The target is an SH3 domain-containing protein from Actinomycetes.

Target sequence: MFVLTCDHQIPNRPPLRVEVDDEVVVEHRTSDWPEFVFVTAYKGSGWVPARHLAIDGNTATVIRPYDTTELAARVGERVERIHNDAQSGWSWCRNDRGEEGWVPNRSLDQLN

Starting nanobody, numbered sequentially along the chain: EVQLVESGGGLVQAGGSLRLSCVASGITISNDIMAWYRQPPGNERDWVATIIGDSTKYADSVKGRFTVSRDNAKNTLYLQMNSLEPEDTATYYCWDNKNEIWGQGTLVTVSS

Predicted structure:
Amino acid sequence: MFVLTCDHQIPNRPPLRVEVDDEVVVEHRTSDWPEFVFVTAYKGSGWVPARHLAIDGNTATVIRPYDTTELAARVGERVERIHNDAQSGWSWCRNDRGEEGWVPNRSLDQLN
Amino acid sequence: EVQLVESGGGLVQAGGSLRLSCVASGITISNDIMAWYRQPPGNERDWVATIIGDSTKYADSVKGRFTVSRDNAKNTLYLQMNSLEPEDTATYYCWDNKNEIWGQGTLVTVSS
């Protein structure tokens, strides 16, 4: 069980879900998250880990599925960590309402 | 002020048709990636259709029944919905990817 140490706000853009063999355009955007690249597809845009992509210049093919959904949460809120993606620094979490999404590891503390 | 305003929703019997409009103001949408999303009651917002230039893409659940189009002279995006099913009941939202803005939504209710 984990607790939020600061608020996590989510982007206004809709979540992007990509599947293997999807073609995306890679955009050059500055980020504090070195494992992520910003991509645009017909289903929307979002940050996807580079290791999920076969990047060739300004385009990429998806080689592993990814869901960009983030979980909005406030400081002091408790969540269950379902999966820790240590390479990206984010964890897929579930709140007590059954909602799921990514939360930055730096915003989480483990409860005993 | 930049905004998207959807209209054309309402109550329709299964098998019927509706045309939704999304009028843009404060921006010109002619070259933008534009999309329709829908949010069924109690559910998350799902992708329906996207237009990029002259190309269109559709979710499998609406393919063959829905058509997205754009009228550049009227700065308007359309969604023609045919052969409507109760599962199409949702609030429909217009999305402009470049400006990252949503419309306010228009409710479509399909009765059996």
């Amino acid at each position: 069980m984990f607790v939020l140490t600061c608020d996590h706000q989510i982007p206004n853009r809709p979540p992007l879900r990509v599947e293997v063999d999807d073609e995306v355009v890679v955009e050059h955007r500055t980020s504090d998250w070195p494992e992520f690249v910003f991509v645009t597809a017909y289903k929307g845009s979002g940050w996807v880990p580079a290791r999920h992509l076969a990047i060739d210049g300004n385009t990429a093919t998806v080689i592993r599925p990814y869901d960009t959904t983030e979980l909005a949460a406030r400081v002091g809120e408790r969540v269950e960590r379902i999966h820790n993606d240590a390479q990206s620094g984010w964890s897929w979490c579930r709140n007590d309402r059954g909602e799921e999404g990514w939360v930055p590891n730096r915003s989480l503390d483990q409860l005993n | 002020e930049v905004q998207l305003v959807e209209s054309g929703g309402g109550l329709v019997q299964a098998g019927g048709s509706l045309r939704l409009s999304c009028v843009a103001s404060g921006i010109t949408i002619s070259n933008d990636i534009m999309a329709w999303y829908r949010q069924p009651p109690g559910n998350e917002r799902d992708w329906v259709a996207t237009i990029i230039g002259d190309s269109t893409k559709y979710a499998d659940s609406v393919k063959g029944r829905f058509t997205v189009s754009r009228d550049n002279a009227k700065n308007t995006l359309y969604l023609q919905m045919n052969s409507l099913e109760p599962e199409d009941t949702a609030t429909y939202y217009c999305w402009d990817n470049k400006n990252e803005i949503w419309g306010q939504g228009t409710l479509v209710t399909v009765s059996s």

Every structure here is computed rather than measured, and every verdict on binding is a prediction drawn from a modeled interface.

We begin with T50F in the nanobody's CDR2 and N97Y in its CDR3, a mutant that ranks worse than the starting design. Both substitutions put an aromatic ring in place of a small polar side chain. Neither design settles reliably on the target, so we have no contacts to explain the drop. The starting design remains the parent, the sequence we build on.

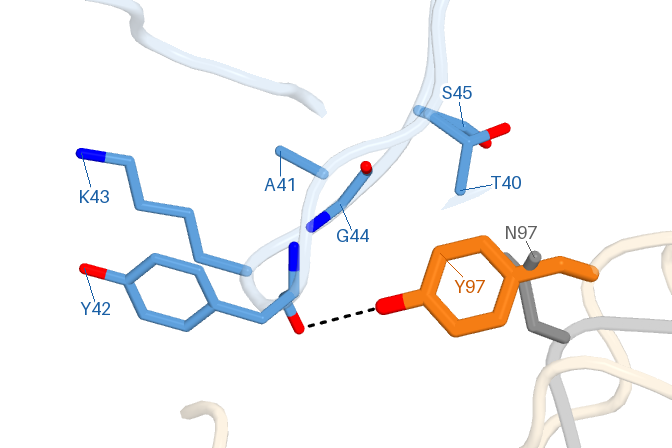
N97Y near target residues Thr40 to Ser45, with the old side chain in gray, the new one in orange and the target in blue. Here and below, any dashes link polar atoms that lie close in one sampled model; the description keeps to bonds found in a majority of the models.

Next, K57L in CDR2 is paired with N97H, and predicted affinity is lower. Leucine removes a positive charge, while histidine replaces an amide with a ring. The placement on the target is still uncertain, and we cannot say which substitution is responsible.

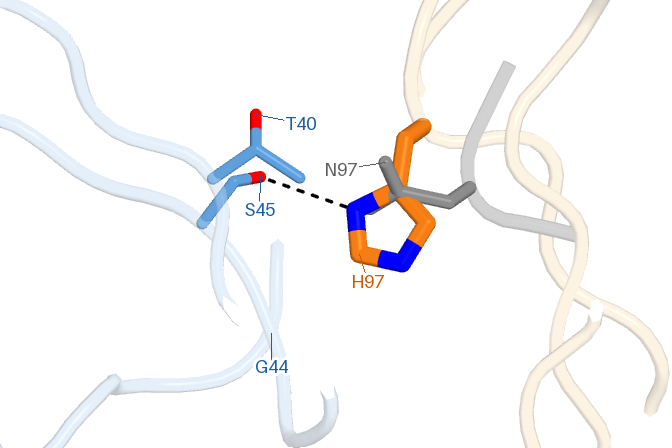
N97H beside target residues Thr40, Gly44 and Ser45.

With N97K and E100Q, both in CDR3, the predicted effect is negative. The loop gains a positive charge and loses a negative one, but without a dependable model of the complex, we cannot tie that shift to any target residue.

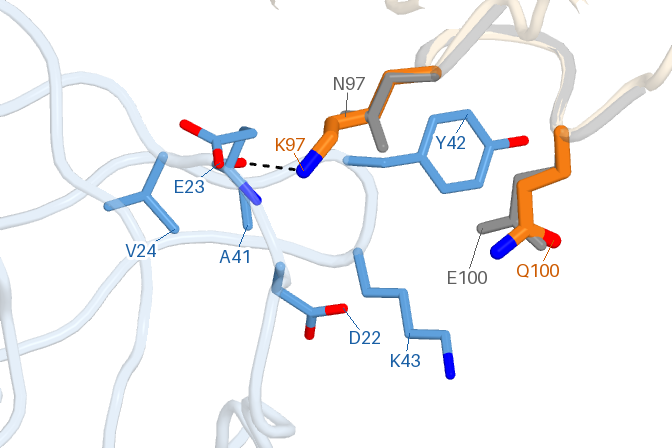
N97K and E100Q, with the old binder laid onto the new pose, near target residues Asp22 to Val24 and Ala41 to Lys43.

The combination of T50I and E100D scores below the parent. Isoleucine trades a hydroxyl for hydrocarbon bulk, and aspartate keeps the charge on a shorter arm. The binding mode is again unresolved, which leaves the cause open.

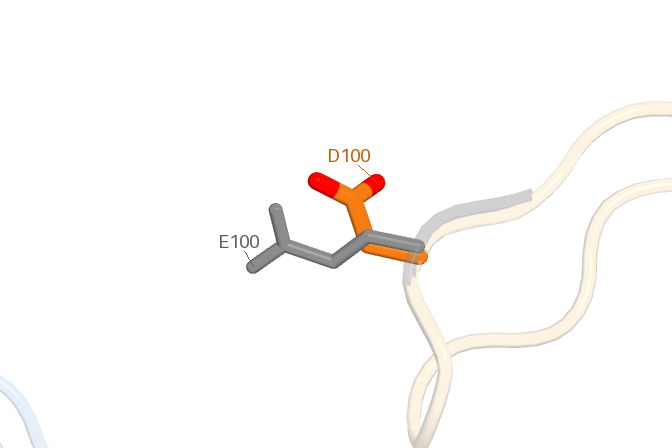
E100D, with the old binder laid onto the new pose and no target residue close enough to draw.

Now take K98N, in CDR3, which is predicted to boost binding. The nanobody adopts a well-defined position on the target, yet its Asn98 makes no lasting contact there. The benefit may be indirect, through the loop's shape or its reduced positive charge, but the contacts do not tell us. This mutant becomes the parent.

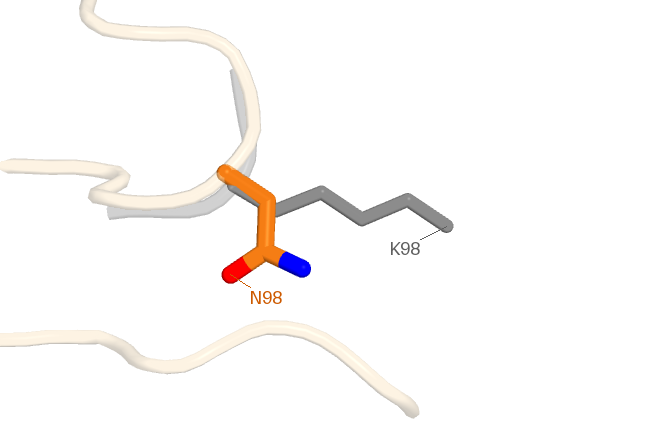
K98N, with no target residue close enough to draw.

On that background, K57F ranks better. The binder's Lys57 already lies against the target's Tyr42, and Phe57 keeps the same partner. A flat, rigid ring plausibly makes a better surface for a tyrosine than a flexible chain with a charged tip. We carry Phe57 forward alongside Asn98.

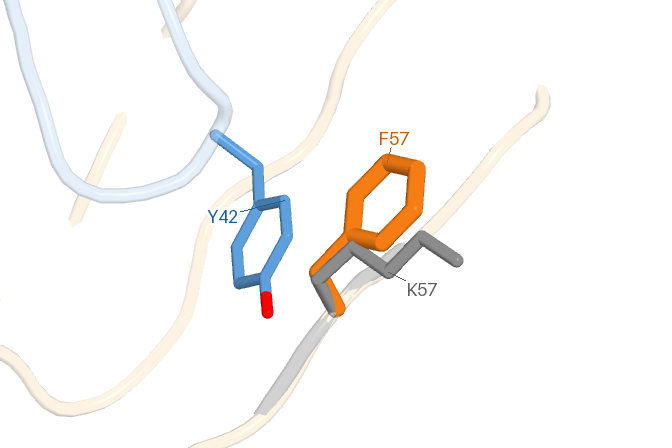
K57F beside the target's Tyr42.

Putting F57I together with W95H in CDR3 gives a far lower predicted affinity. In the parent, Phe57 rests on the target's Tyr42, and Trp95 on its Arg13 and Pro14. The mutant can no longer be placed with confidence. Both side chains shrink, so lost packing at either site could account for it.

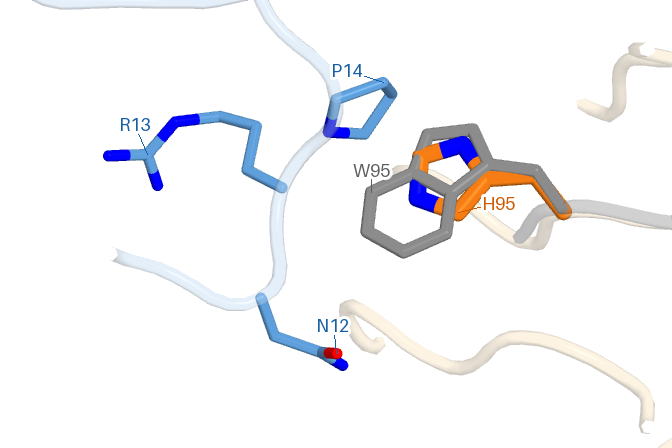
W95H, laid onto the earlier design's pose, by target residues Asn12, Arg13 and Pro14.

For T50S with F57Y, both in CDR2, the predicted effect is positive. The binder's Thr50 hydrogen-bonds to the backbone of the target's Tyr42 and also packs against that residue. Serine, one methyl group smaller, keeps the bond and gives up the packing, while Tyr57 leans on Tyr42 as the phenylalanine did. The hydroxyl thus seems to be the useful part of residue 50. We cannot divide the credit, and both substitutions enter the parent.

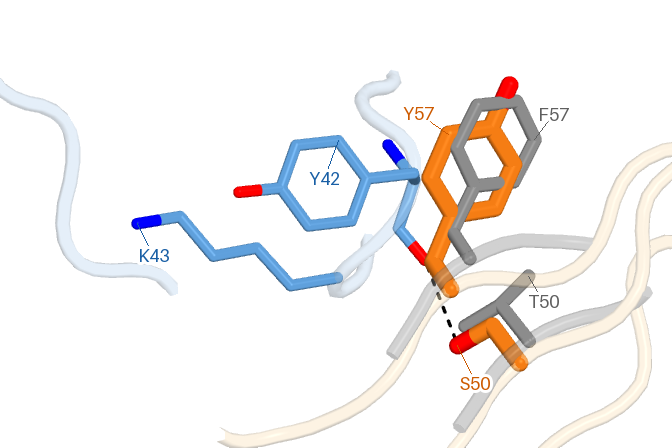
T50S and F57Y with target residues Tyr42 and Lys43.

N99S, in CDR3, is predicted to diminish binding sharply. Neither asparagine nor serine stays in touch with the target here, so the contacts offer no explanation. Asparagine often supports tight turns, and it may be helping to hold this loop in shape. We keep Asn99.

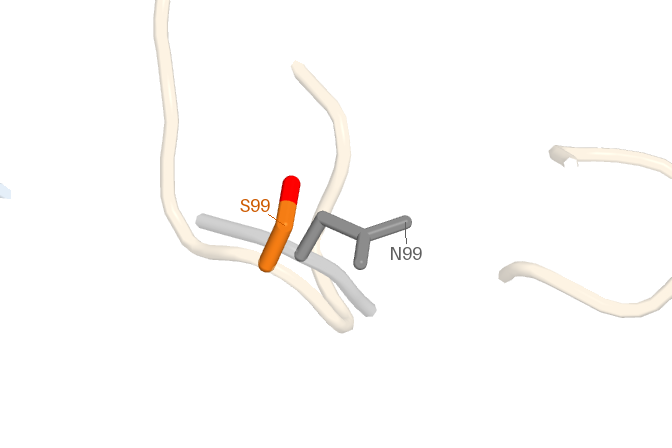
N99S, with no target residue near enough to show.

The mutant carrying I52A in CDR2 and W95N scores far below the parent. The binder's Ile52 is another of the side chains gathered around the target's Tyr42, and Trp95 covers the target's Arg13 and Pro14. Alanine and asparagine offer much less nonpolar surface, which may be why the model loses its clear docking arrangement.

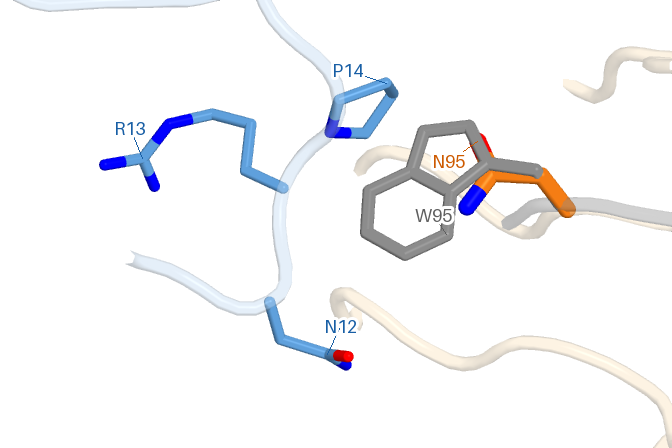
W95N, laid onto the earlier design's pose, near target residues Asn12, Arg13 and Pro14.

When Y57W accompanies N97H, the design ranks far worse, and its position becomes uncertain. We can now see what the binder's Asn97 does in the parent: it sits against the target's Gly44 and hydrogen-bonds to Ser45. A histidine ring may fit poorly so close to that strand, or tryptophan may be too large for Tyr57's place beside the target's Tyr42.

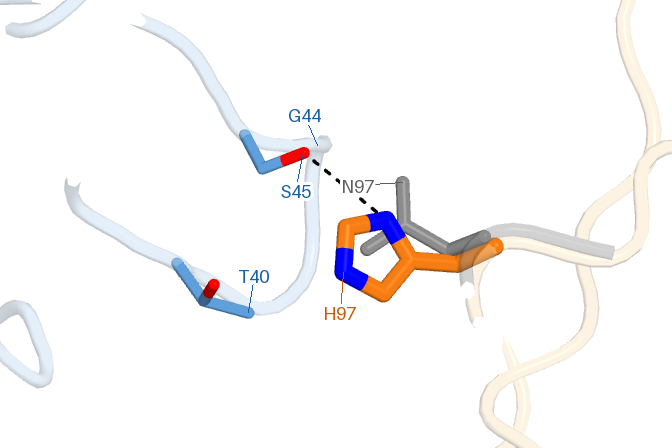
N97H next to target residues Thr40, Gly44 and Ser45.

Y57H with E100Y has a strongly negative predicted effect. In the parent, the binder's Glu100 forms salt bridges with the target's Arg13 and Arg29, and a backbone hydrogen bond links it to Asn12. Tyrosine has no negative charge to offer those arginines, and histidine presents a smaller, more polar ring to the target's Tyr42. Either could explain why no convincing complex emerges.

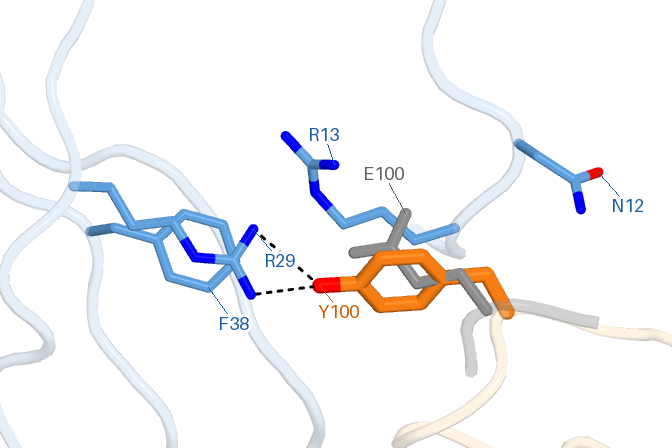
E100Y among target residues Asn12, Arg13, Arg29 and Phe38.

Predicted affinity is also much lower for Y57T combined with I101V in CDR3, and the docking is unreliable. The binder's Ile101 only grazes the target's Asn12, and valine is a modest trim. Removing the ring that meets the target's Tyr42 looks the likelier cause, although this pair cannot establish that.

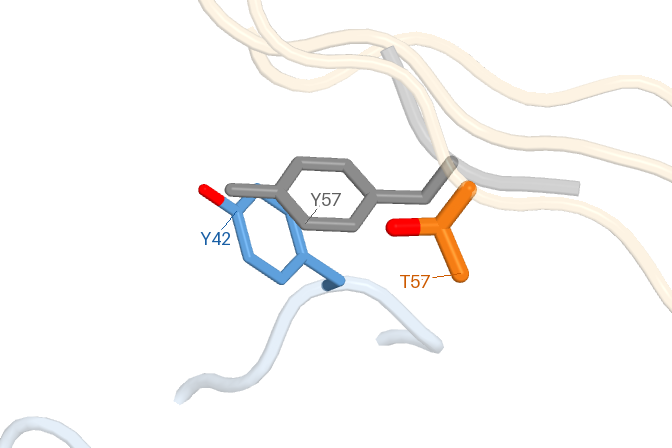
Y57T beside the target's Tyr42.

S50R, on its own, scores far below the parent. The small Ser50 hydrogen-bonds to the backbone of the target's Tyr42, whereas with arginine the nanobody finds no clear seat. A long, charged side chain probably cannot fit where the two proteins approach so closely.

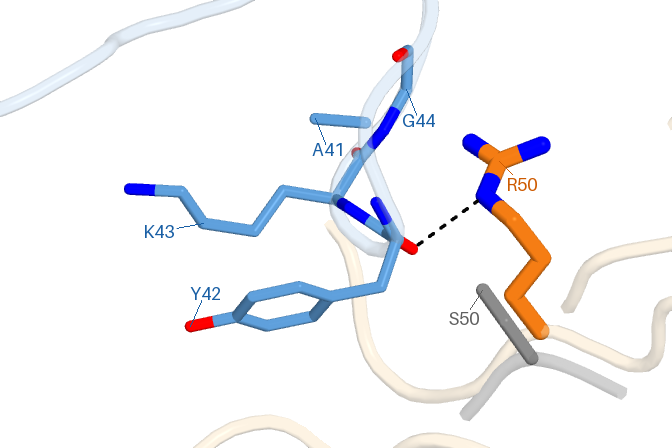
S50R near target residues Ala41 to Gly44.

Another single substitution, Y57N, is predicted to diminish binding. Asparagine still packs against the target's Tyr42, so the contact survives, but presumably over a smaller and more polar surface. Together with K57F, this suggests that a six-membered aromatic ring suits the position particularly well. Tyr57 stays.

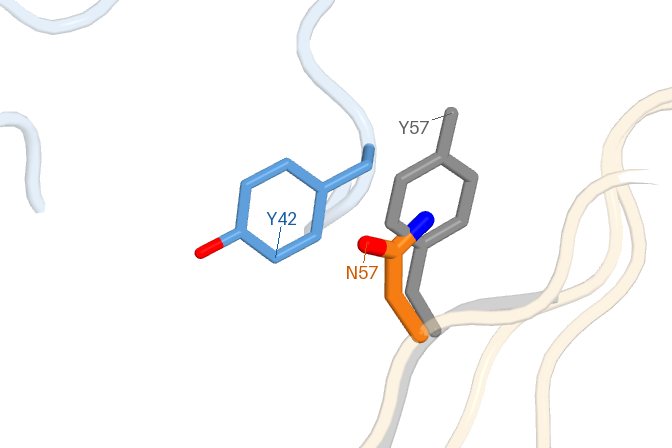
Y57N with the target's Tyr42.

In CDR1, D32R ranks far worse. Neither the aspartate nor the arginine has a persistent partner on the target, so direct contacts do not explain the loss. Reversing the charge might disturb the nanobody's own loops, or be unfavorable at a distance, since this face of the target carries arginines and a lysine.

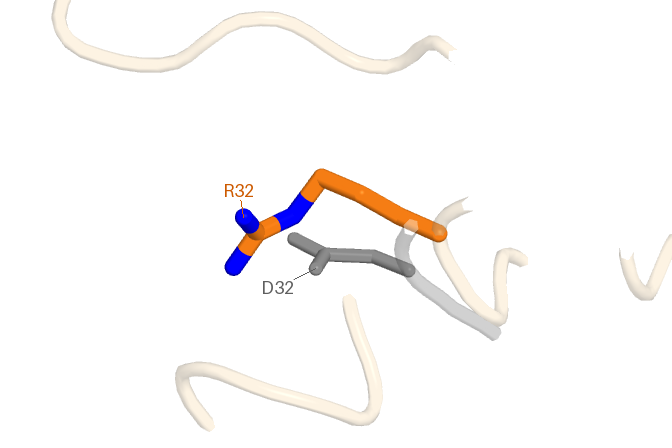
D32R, with no target residue within drawing range.

Pairing S50Q with N97T is predicted to diminish binding greatly, and the complex becomes ill-defined. Both new side chains can form hydrogen bonds, but their shapes differ from the old ones. Glutamine may be too long to reproduce Ser50's bond to the backbone of the target's Tyr42, while branched threonine may not match Asn97 against the target's Gly44 and Ser45.

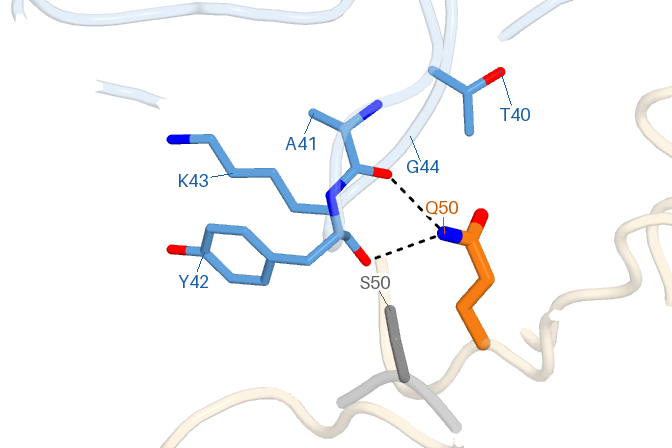
S50Q alongside target residues Thr40 to Gly44.

With I33Q in CDR1 and W95Y in CDR3, predicted affinity is higher. The binder's Ile33 merely brushes the target's Thr40, whereas Gln33 hydrogen-bonds to the backbone of Ala41 and Tyr42. Tyr95 retains tryptophan's packing on the target's Pro14 but not on Arg13, and the binder's Glu100 now packs against that arginine. The new backbone bonds are an appealing explanation, but the substitutions arrive together, so neither gets sole credit. Both are kept.

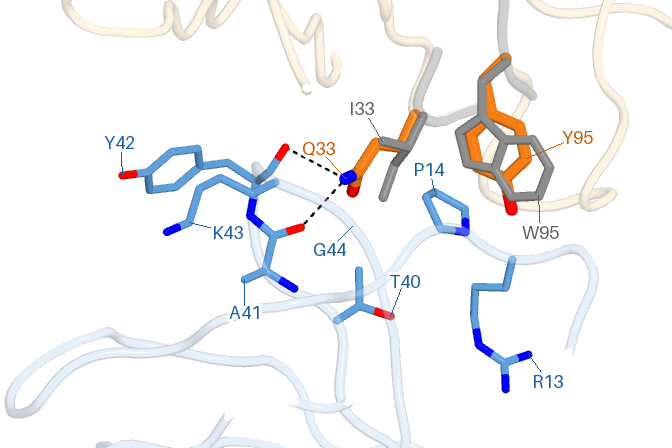
I33Q and W95Y with target residues Arg13, Pro14 and Thr40 to Gly44.

That mutant is the best design overall. It carries I33Q, T50S, K57Y, W95Y and K98N, ranks far better than the starting nanobody, and has a confidently modeled interface.

Final sequence: EVQLVESGGGLVQAGGSLRLSCVASGITISNDQMAWYRQPPGNERDWVASIIGDSTYYADSVKGRFTVSRDNAKNTLYLQMNSLEPEDTATYYCYDNNNEIWGQGTLVTVSS

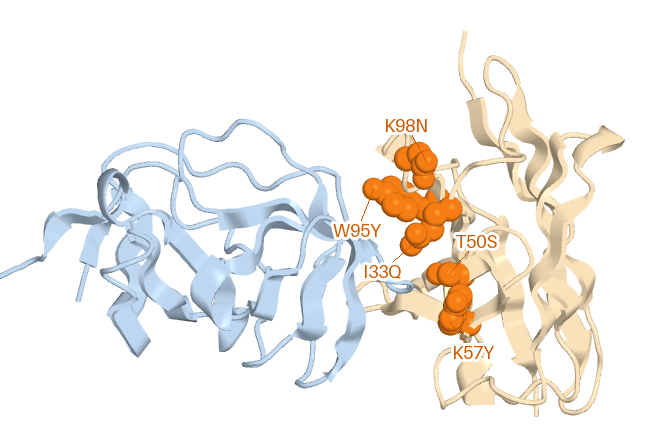
The whole final complex, with the target in pale blue, the binder in pale orange and the side chains that differ from the start as orange spheres.

So what does this target want from a binder? The predictions favor a grip on two patches. The first centers on the target's Tyr42, which the binder surrounds with Ile52, framework Trp47 and an aromatic residue at 57, either tyrosine or phenylalanine. The nearby target backbone takes hydrogen bonds from a small hydroxyl side chain at 50, from Gln33 and, at Lys43, from framework Tyr37. The binder's compact Asn97 continues along the strand to Gly44 and Ser45.

The second patch is the target's loop from Asn12 to Pro14. Here the models favor a broad aromatic side chain at binder position 95, joining Tyr37 and framework Trp102 against the proline, and a glutamate at 100 to pair with Arg13. Glu100 and Trp102 also hydrogen-bond to Asn12. The framework residues are never varied, and positions 33, 52, 95, 97 and 100 change only in pairs, so their preferences are less certain.

The predictions argue against long or bulky side chains at 50, small polar ones at 57 and, more tentatively, shrinking 52, putting histidine or asparagine at 95, or replacing Asn97 or Glu100. They also reward attention to binder residues with no steady hold on the target, favoring aspartate over arginine at 32, asparagine over lysine at 98, and asparagine over serine at 99.